Researcher: The target is the sulfur reduction protein DsrE from Thermoplasmatales: MKVVIQVSEKEKIPMGNIVGTHIAVLKDVETVEVVFLESAIIATTHEDMIKPLLEDKKIIVMACRTSMEMNNIKETDLVKGVSATPMGGFIEIVRRQQEGWYYIHV

The starting design is a 71-residue minibinder: SNSVDVVADLDAPREILEAIAQLRRDVAAKGGLTPEDYVITATENPRAGTITVTISLKTREPYEKFLRGLN

Folding the sequences together gives this model.
């Protein structure tokens, strides 16, 4: 199974890391995508904030493009291993749900 | 508020919901709490198609201990 996790509040970044890594441990979980949006976008430029996610091969870390633009964050500012969404981060989450991914909001 | 929510799909597999509940207990223990300090509940919202797993702390002190367990 595949899981998409929304992290929209900077105060929830630690919880997002813990939920992401614990879900990724489950043997039936193939992929976990963590999408940072809104005030949580700061995690995508600070490796120390999301290091546990970056070290797990099952975990994909995505930065909301709209939140990046609102915060003057360029793709070159992203920590290695973080990708920008093609469009907005909420569109990414909806697309994954349409593909049959399970949704978690932290 | 003295609670922390994680929202999932209503039809999320049991193993995911159990992992969310268990990680909350683990974070609480890391923060120095015992099971008497909190309540974990699951609340269904069929209209939204979601289930919310909540850890509720009675007062501000247990809540702050829980947050420390996140780090």
């Amino acid at each position: 199974m595949k899981v998409v996790i929304q992290v929209s509040e900077k105060e929830k970044i630690p919880m997002g890391n813990i939920v992401g890594t614990h879900i990724a441990v489950l043997k039936d979980v193939e992929t976990v995508e963590v999408v940072f949006l809104e005030s949580a976008i700061i995690a995508t430029t600070h490796e120390d904030m999301i290091k546990p996610l970056l070290e797990d091969k099952k975990i994909i870390v995505m930065a909301c493009r709209t939140s990046m633009e609102m915060n003057n964050i360029k793709e070159t500012d992203l920590v290695k291993g973080v990708s920008a969404t093609p469009m907005g981060g909420f569109i990414e989450i909806v697309r994954r749900q349409q593909e049959g991914w399970y949704y978690i909001h932290v | 508020s003295n609670s922390v929510d994680v929202v999932a799909d209503l039809d999320a597999p049991r193993e995911i919901l159990e992992a969310i509940a268990q990680l909350r207990r683990d974070v609480a223990a890391k923060g120095g709490l015992t099971p008497e300090d909190y309540v974990i509940t699951a609340t269904e919202n069929p209209r939204a198609g979601t289930i919310t797993v909540t850890i509720s702390l009675k007062t501000r002190e247990p809540y702050e201990k829980f947050l420390r367990g996140l780090n």

How does it sit?

Modeller: These structures and outcomes are computed, not measured, and real binding may differ. The binder's first strand pairs with a target strand, Val7 and Asp9 making backbone hydrogen bonds to target His105 and Tyr103. Binder Pro13 rests on target Met1 and Tyr102. The first helix covers target Met1, Ile18, Val19, His22, Ile23 and Leu26, and the second reaches target Met15.

Researcher: The first trial swaps Asp5Glu and Pro62Asp. Asp5 grazes target His105 and Val106; Pro62 has no stable contact. Does the variant bind more tightly?

Modeller: Yes, it is predicted to, and it becomes the running best. Neither new residue holds a target contact, so the contacts don't explain the gain.

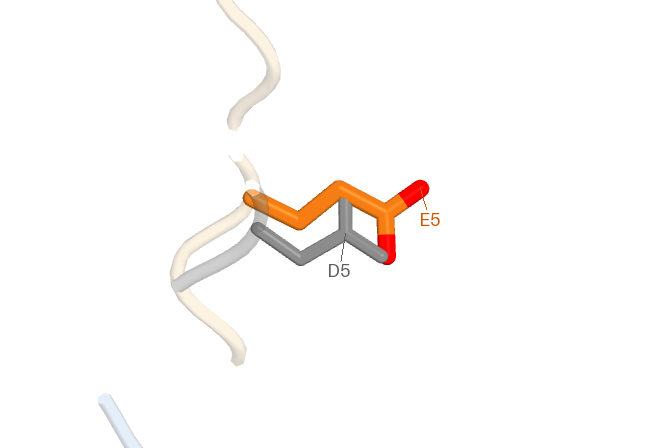
Asp5Glu, old side chain gray and new orange; target residues, otherwise blue, are too distant to draw. Dashes in these pictures mark polar contacts in a single prediction; the text counts only contacts that most of the models share.

Researcher: Next come Val4Ala, Ile16Phe, Val27Ala and Phe66Val. On the target, Val4 grazes Met15, Ile16 meets Met1 and Ile23, Val27 meets Ile18, and Phe66 covers Met15. Would this beat the running best?

Modeller: Probably not; it is expected to fall far short. Phe16 reaches more of the target, but positions 27 and 66 lose contact. Lost hydrophobic cover or crowding at 16 could be responsible.

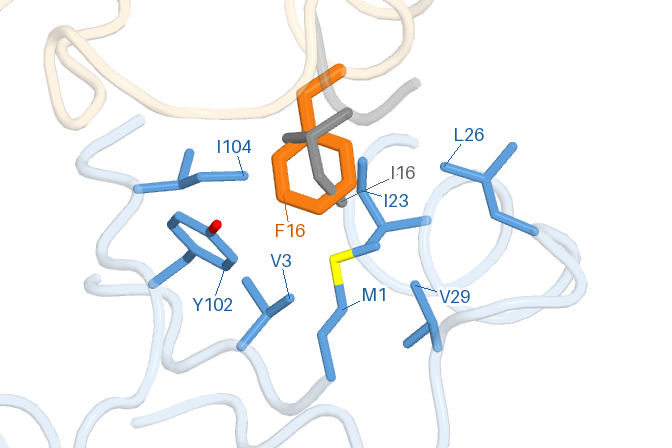
Ile16Phe among target Met1, Val3, Ile23 and Tyr102.

Researcher: Leu70 lies against target Pro14 and Met15. Does Leu70Met push affinity up or down?

Modeller: Neither, in the prediction, so leucine stays. Methionine also reaches target Ile18, but the two hydrophobic side chains seem interchangeable here.

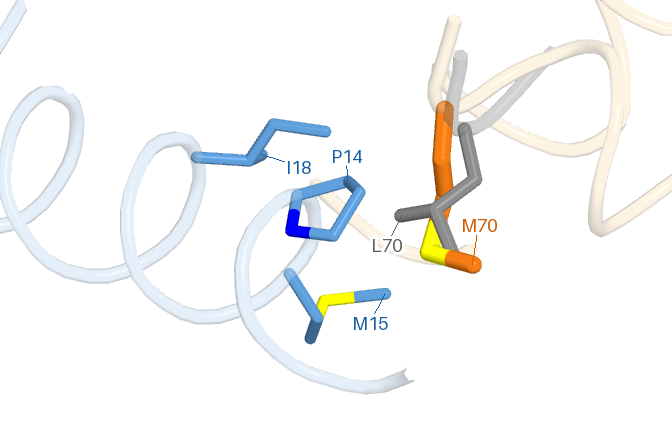
Leu70Met beside target Pro14, Met15 and Ile18.

Researcher: Take Val6Ala, Asp9Ala, Pro13Lys and Asp26Asn. Val6 brushes target Met15, Ile104 and His105, Asp9 bonds to target Tyr103, Pro13 meets target Met1 and Tyr102, and Asp26 skims target His22. Is binding tighter?

Modeller: No, it is predicted to be far weaker, with no reliable placement of the binder. Disturbing the strand and adjoining loop may be the cause, though no swap is isolated.

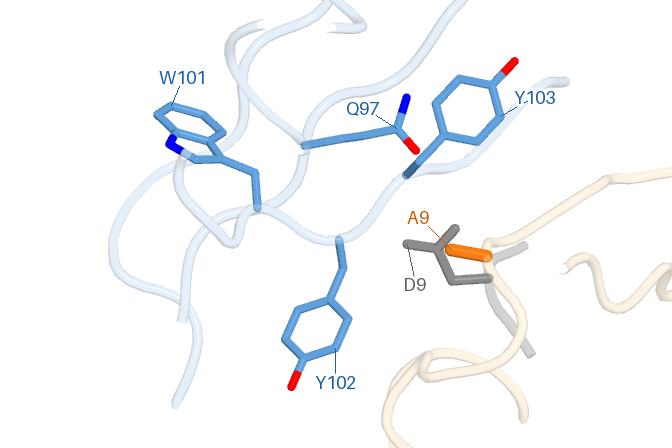
Asp9Ala near target Gln97, Tyr102 and Tyr103.

Researcher: Asp9Thr and Asp11Asn change that partner of target Tyr103 and a loop residue grazing target Tyr102. If built, would this variant win?

Modeller: Probably not; it is modelled as weaker. Thr9 keeps the backbone pairing but lacks the side-chain hydrogen bond, while Asn11 settles against target Tyr102. This trial cannot separate their effects.

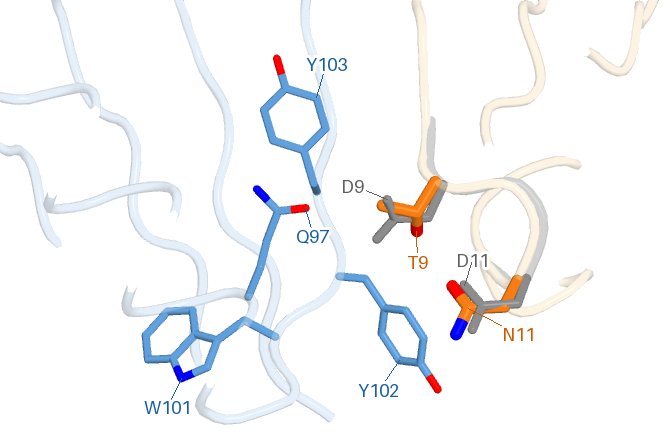
Asp9Thr and Asp11Asn beside target Tyr102 and Tyr103.

Researcher: Glu15 touches target Met1 and the like-charged target Asp28. Which way does Glu15Asp move affinity?

Modeller: Down, by prediction. The shorter side chain loses its packing yet stays near target Asp28, probably keeping the repulsion without the compensation.

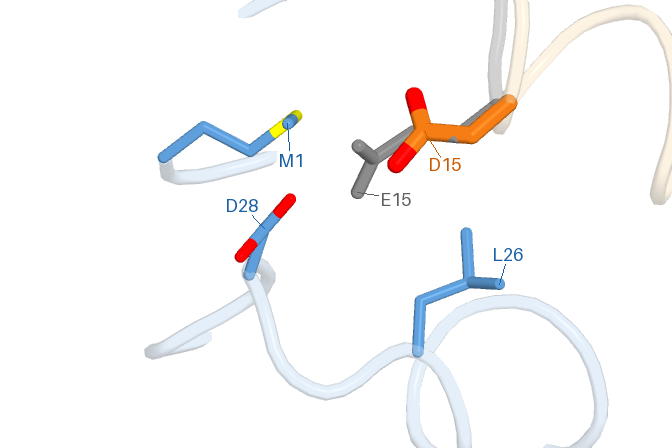
Glu15Asp with target Met1, Leu26 and Asp28.

Researcher: Ala12 skims target Tyr102, and Ile16 meets target Met1 and Ile23. Do Ala12Ser and Ile16Met tighten binding?

Modeller: No, computed binding is about the same, and neither is kept. Ser12 still skims, while Met16 shifts to target Val3, Tyr102 and Ile104, perhaps trading one hydrophobic patch for another.

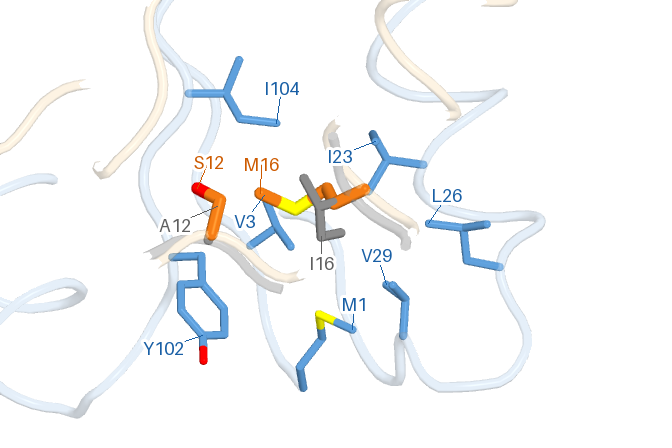
Ile16Met and Ala12Ser near target Met1, Val3, Tyr102 and Ile104.

Researcher: Ala19 rests on target Leu26. Would Ala19Trp beat the running best?

Modeller: Probably not; predicted binding is far worse. No dependable bound arrangement emerges, which suggests the large indole cannot fit between the two proteins' helices.

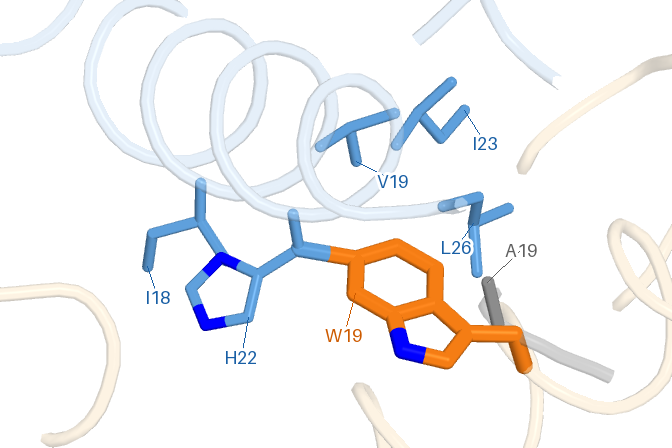
Ala19Trp facing target His22, Ile23 and Leu26.

Researcher: Now Ser1Gln, Leu10Arg, Thr59Ser and Asn71Gln, all in loops. Only Asn71 touches the target, lightly, at Pro14. Up or down?

Modeller: Computed affinity goes down. None of the new residues makes a lasting contact, and losing so faint a touch hardly explains the drop.

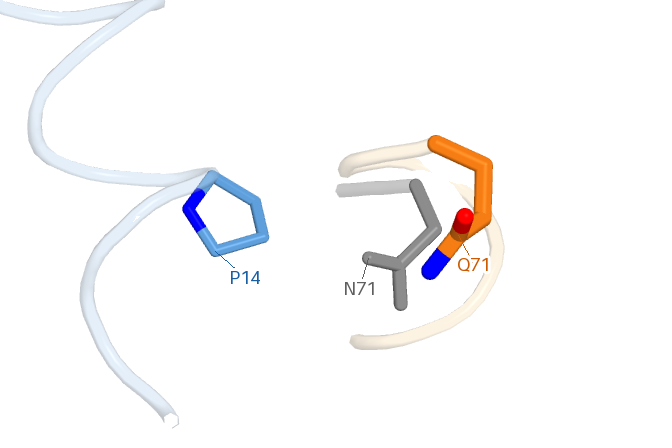
Asn71Gln near target Pro14.

Researcher: Val6 brushes target Met15, Ile104 and His105. Does Val6Tyr bind more tightly?

Modeller: No, far less tightly in the prediction. Tyr6 only skims target Ile104, His105 and Val106. Binder Ile20 gains target Val19 and Ile23 while binder Val27 leaves target Ile18, so the ring may shift the whole binder.

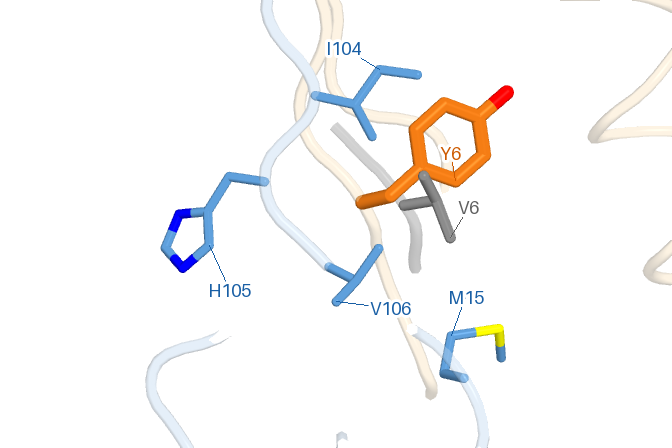
Val6Tyr beside target Met15, Ile104, His105 and Val106.

Researcher: Leu23 presses on target Ile18, Val19 and His22. Would a Leu23Ala variant come out ahead?

Modeller: Most likely, yes, by a large predicted margin, making it the running best. Alanine keeps the same partners, and binder Glu15, Ala19 and Ile20 gain target Leu26, Ile23 and Ile104, respectively. The smaller side chain probably lets the helix settle closer.

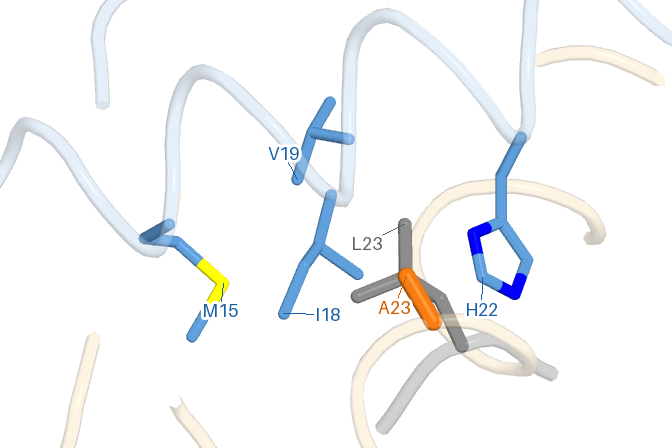
Leu23Ala facing target Ile18, Val19 and His22.

Researcher: Val7 pairs with target His105. Does Val7Asp raise or lower affinity?

Modeller: Neither, as modelled, so the running best stands. The hydrogen bond persists, presumably because it uses only backbone atoms.

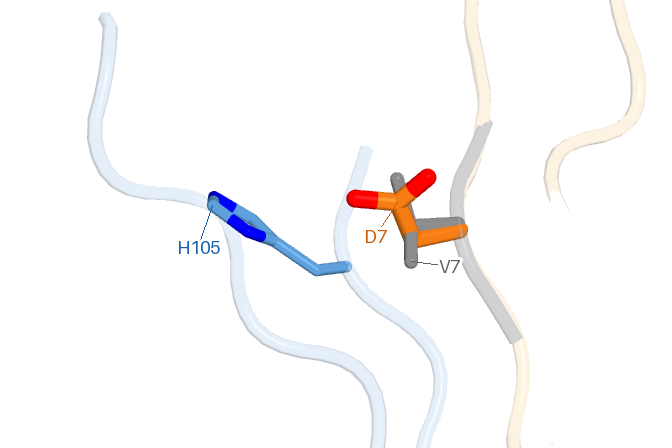
Val7Asp beside target His105.

Researcher: Consider Val6Leu, Asp9Phe, Ile16Met and Asp26His. Val6 now meets target Val106, and Ile16 target Met1 and Ile23; Asp9 and Asp26 hydrogen-bond to target Tyr103 and His22, respectively. Is this tighter?

Modeller: No, it is computed to be far weaker. Leu6 and Met16 reach more hydrophobic surface, but positions 9 and 26 lose their hydrogen bonds, including the backbone pairing at 9. Those losses may outweigh the packing, though no single swap can be blamed.

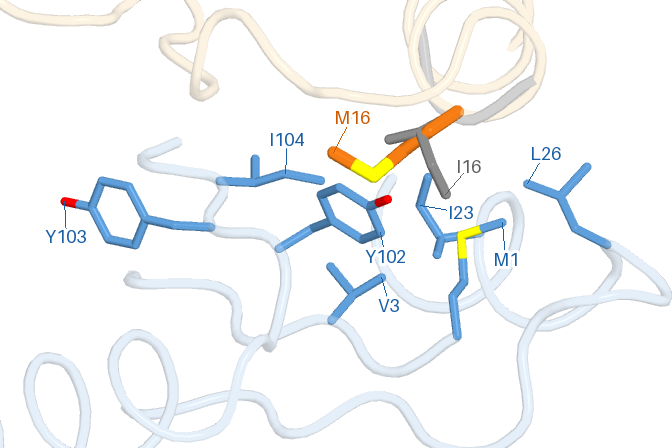
Ile16Met among target Val3, Ile23, Tyr102 and Ile104.

Researcher: Ala23 sits against target Ile18, Val19 and His22. Would Ala23Tyr outdo the running best?

Modeller: Probably not; it is expected to fall far short. Tyrosine adds target Met15, but binder Ala19 and Ile20 lose the contacts they gained with Leu23Ala. Bulk here seems to prop the helices apart.

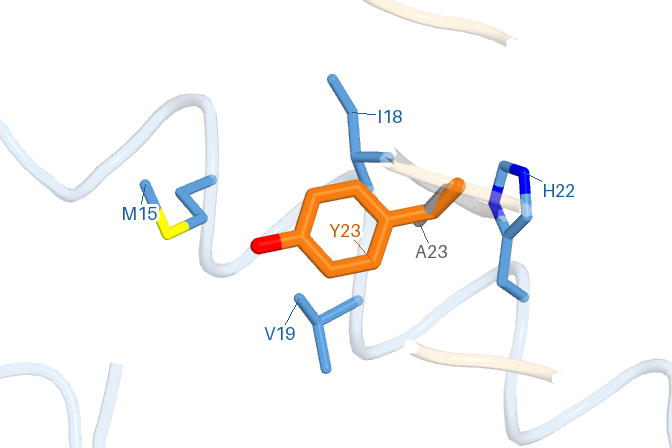
Ala23Tyr with target Met15, Ile18, Val19 and His22.

Researcher: Leu57, on the third strand, has no lasting target contact. Where does Leu57Phe send affinity?

Modeller: In neither direction, by prediction, and it isn't kept. Phenylalanine also stays off the interface, which is probably why.

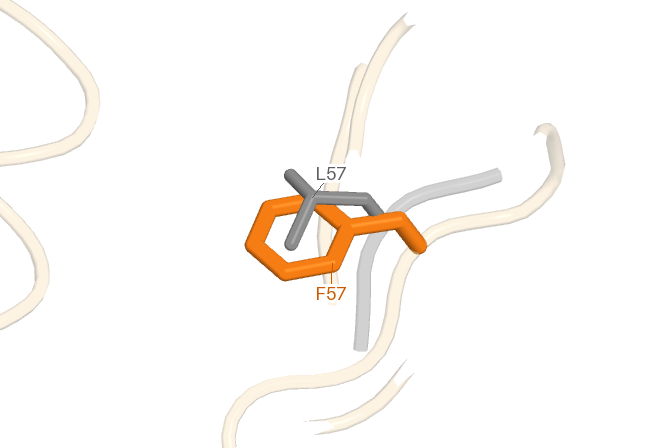
Leu57Phe, with no target residue near enough to draw.

Researcher: Asp11 grazes target Tyr102. Does Asp11Asn alone bind more tightly?

Modeller: No, about as tightly in the model, so aspartate stays. Asn11 still only grazes. Binder Asp9 gains target Tyr102 and loses its side-chain bond to target Tyr103, suggesting that bond is dispensable. The earlier paired loss may therefore stem from Asp9Thr in some other way, though the background differed.

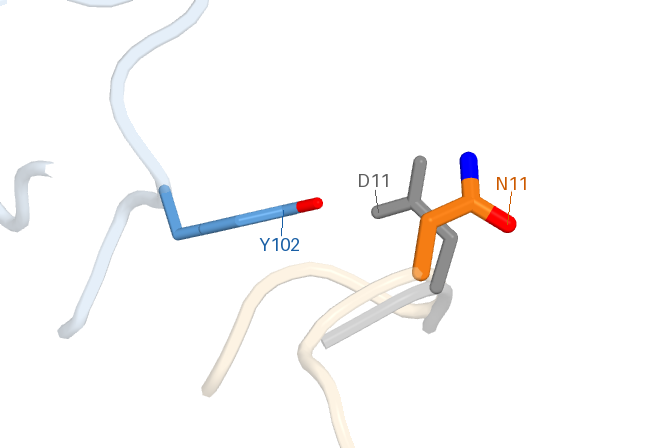
Asp11Asn beside target Tyr102.

Researcher: Next are Val7Asp, Leu10Ala, Ala12Ile and Arg24Met. Val7 pairs with target His105, Leu10 has no stable contact, Ala12 skims target Tyr102, and Arg24 lies on target Met15. Would this beat the running best?

Modeller: Most likely, yes; predicted binding improves, and all four are kept. Asp7 retains the pairing, Ala10 and Met24 make no lasting contact, and binder Ile20 leaves target Ile104. Ile12 nestles against target Tyr102 and Ile104, a plausible hydrophobic gain, but no variant isolates it.

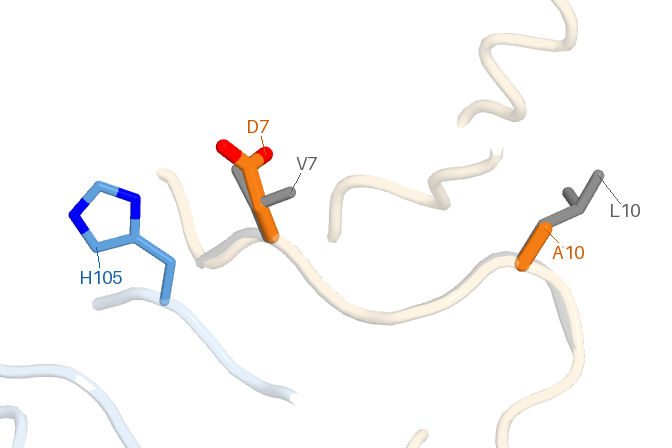
Val7Asp and Leu10Ala with target His105.

Researcher: Which design is best overall?

Modeller: That one, carrying Asp5Glu, Val7Asp, Leu10Ala, Ala12Ile, Leu23Ala, Arg24Met and Pro62Asp. It is predicted to bind far better than the start, with a confidently modelled interface: SNSVEVDADADIPREILEAIAQAMRDVAAKGGLTPEDYVITATENPRAGTITVTISLKTREDYEKFLRGLN

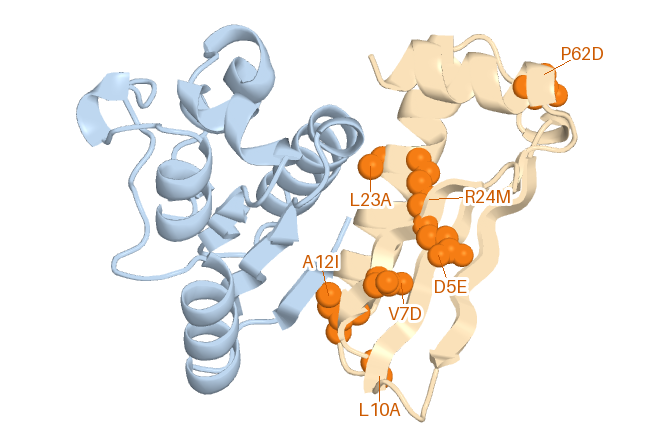
The final complex, target pale blue and binder pale orange, with side chains that differ from the start as orange spheres.

Researcher: What does this target want from a binder?

Modeller: The predictions favor a paired strand beside a closely seated helix. Binder positions 7 and 9 should keep their backbone bonds to target His105 and Tyr103; valine or aspartate serves at 7, while aspartate is safest at 9. Alanine is favored at 19 and 23, facing the target helix.

Around that core, they favor hydrophobic side chains: Ile12, Pro13 and Ile16 over the patch of target Met1, Ile23, Tyr102 and Ile104, Val27 on target Ile18, and Phe66 with leucine or methionine at 70 on target Met15. Binder Asp26 adds a hydrogen bond to target His22. Most of these were changed only in combination, so their individual worth is less certain.

Avoid large aromatics at binder positions 6, 19 and 23, and avoid shortening Glu15 to aspartate. A side chain that touches more of the target can still lower predicted affinity if it unseats its neighbors.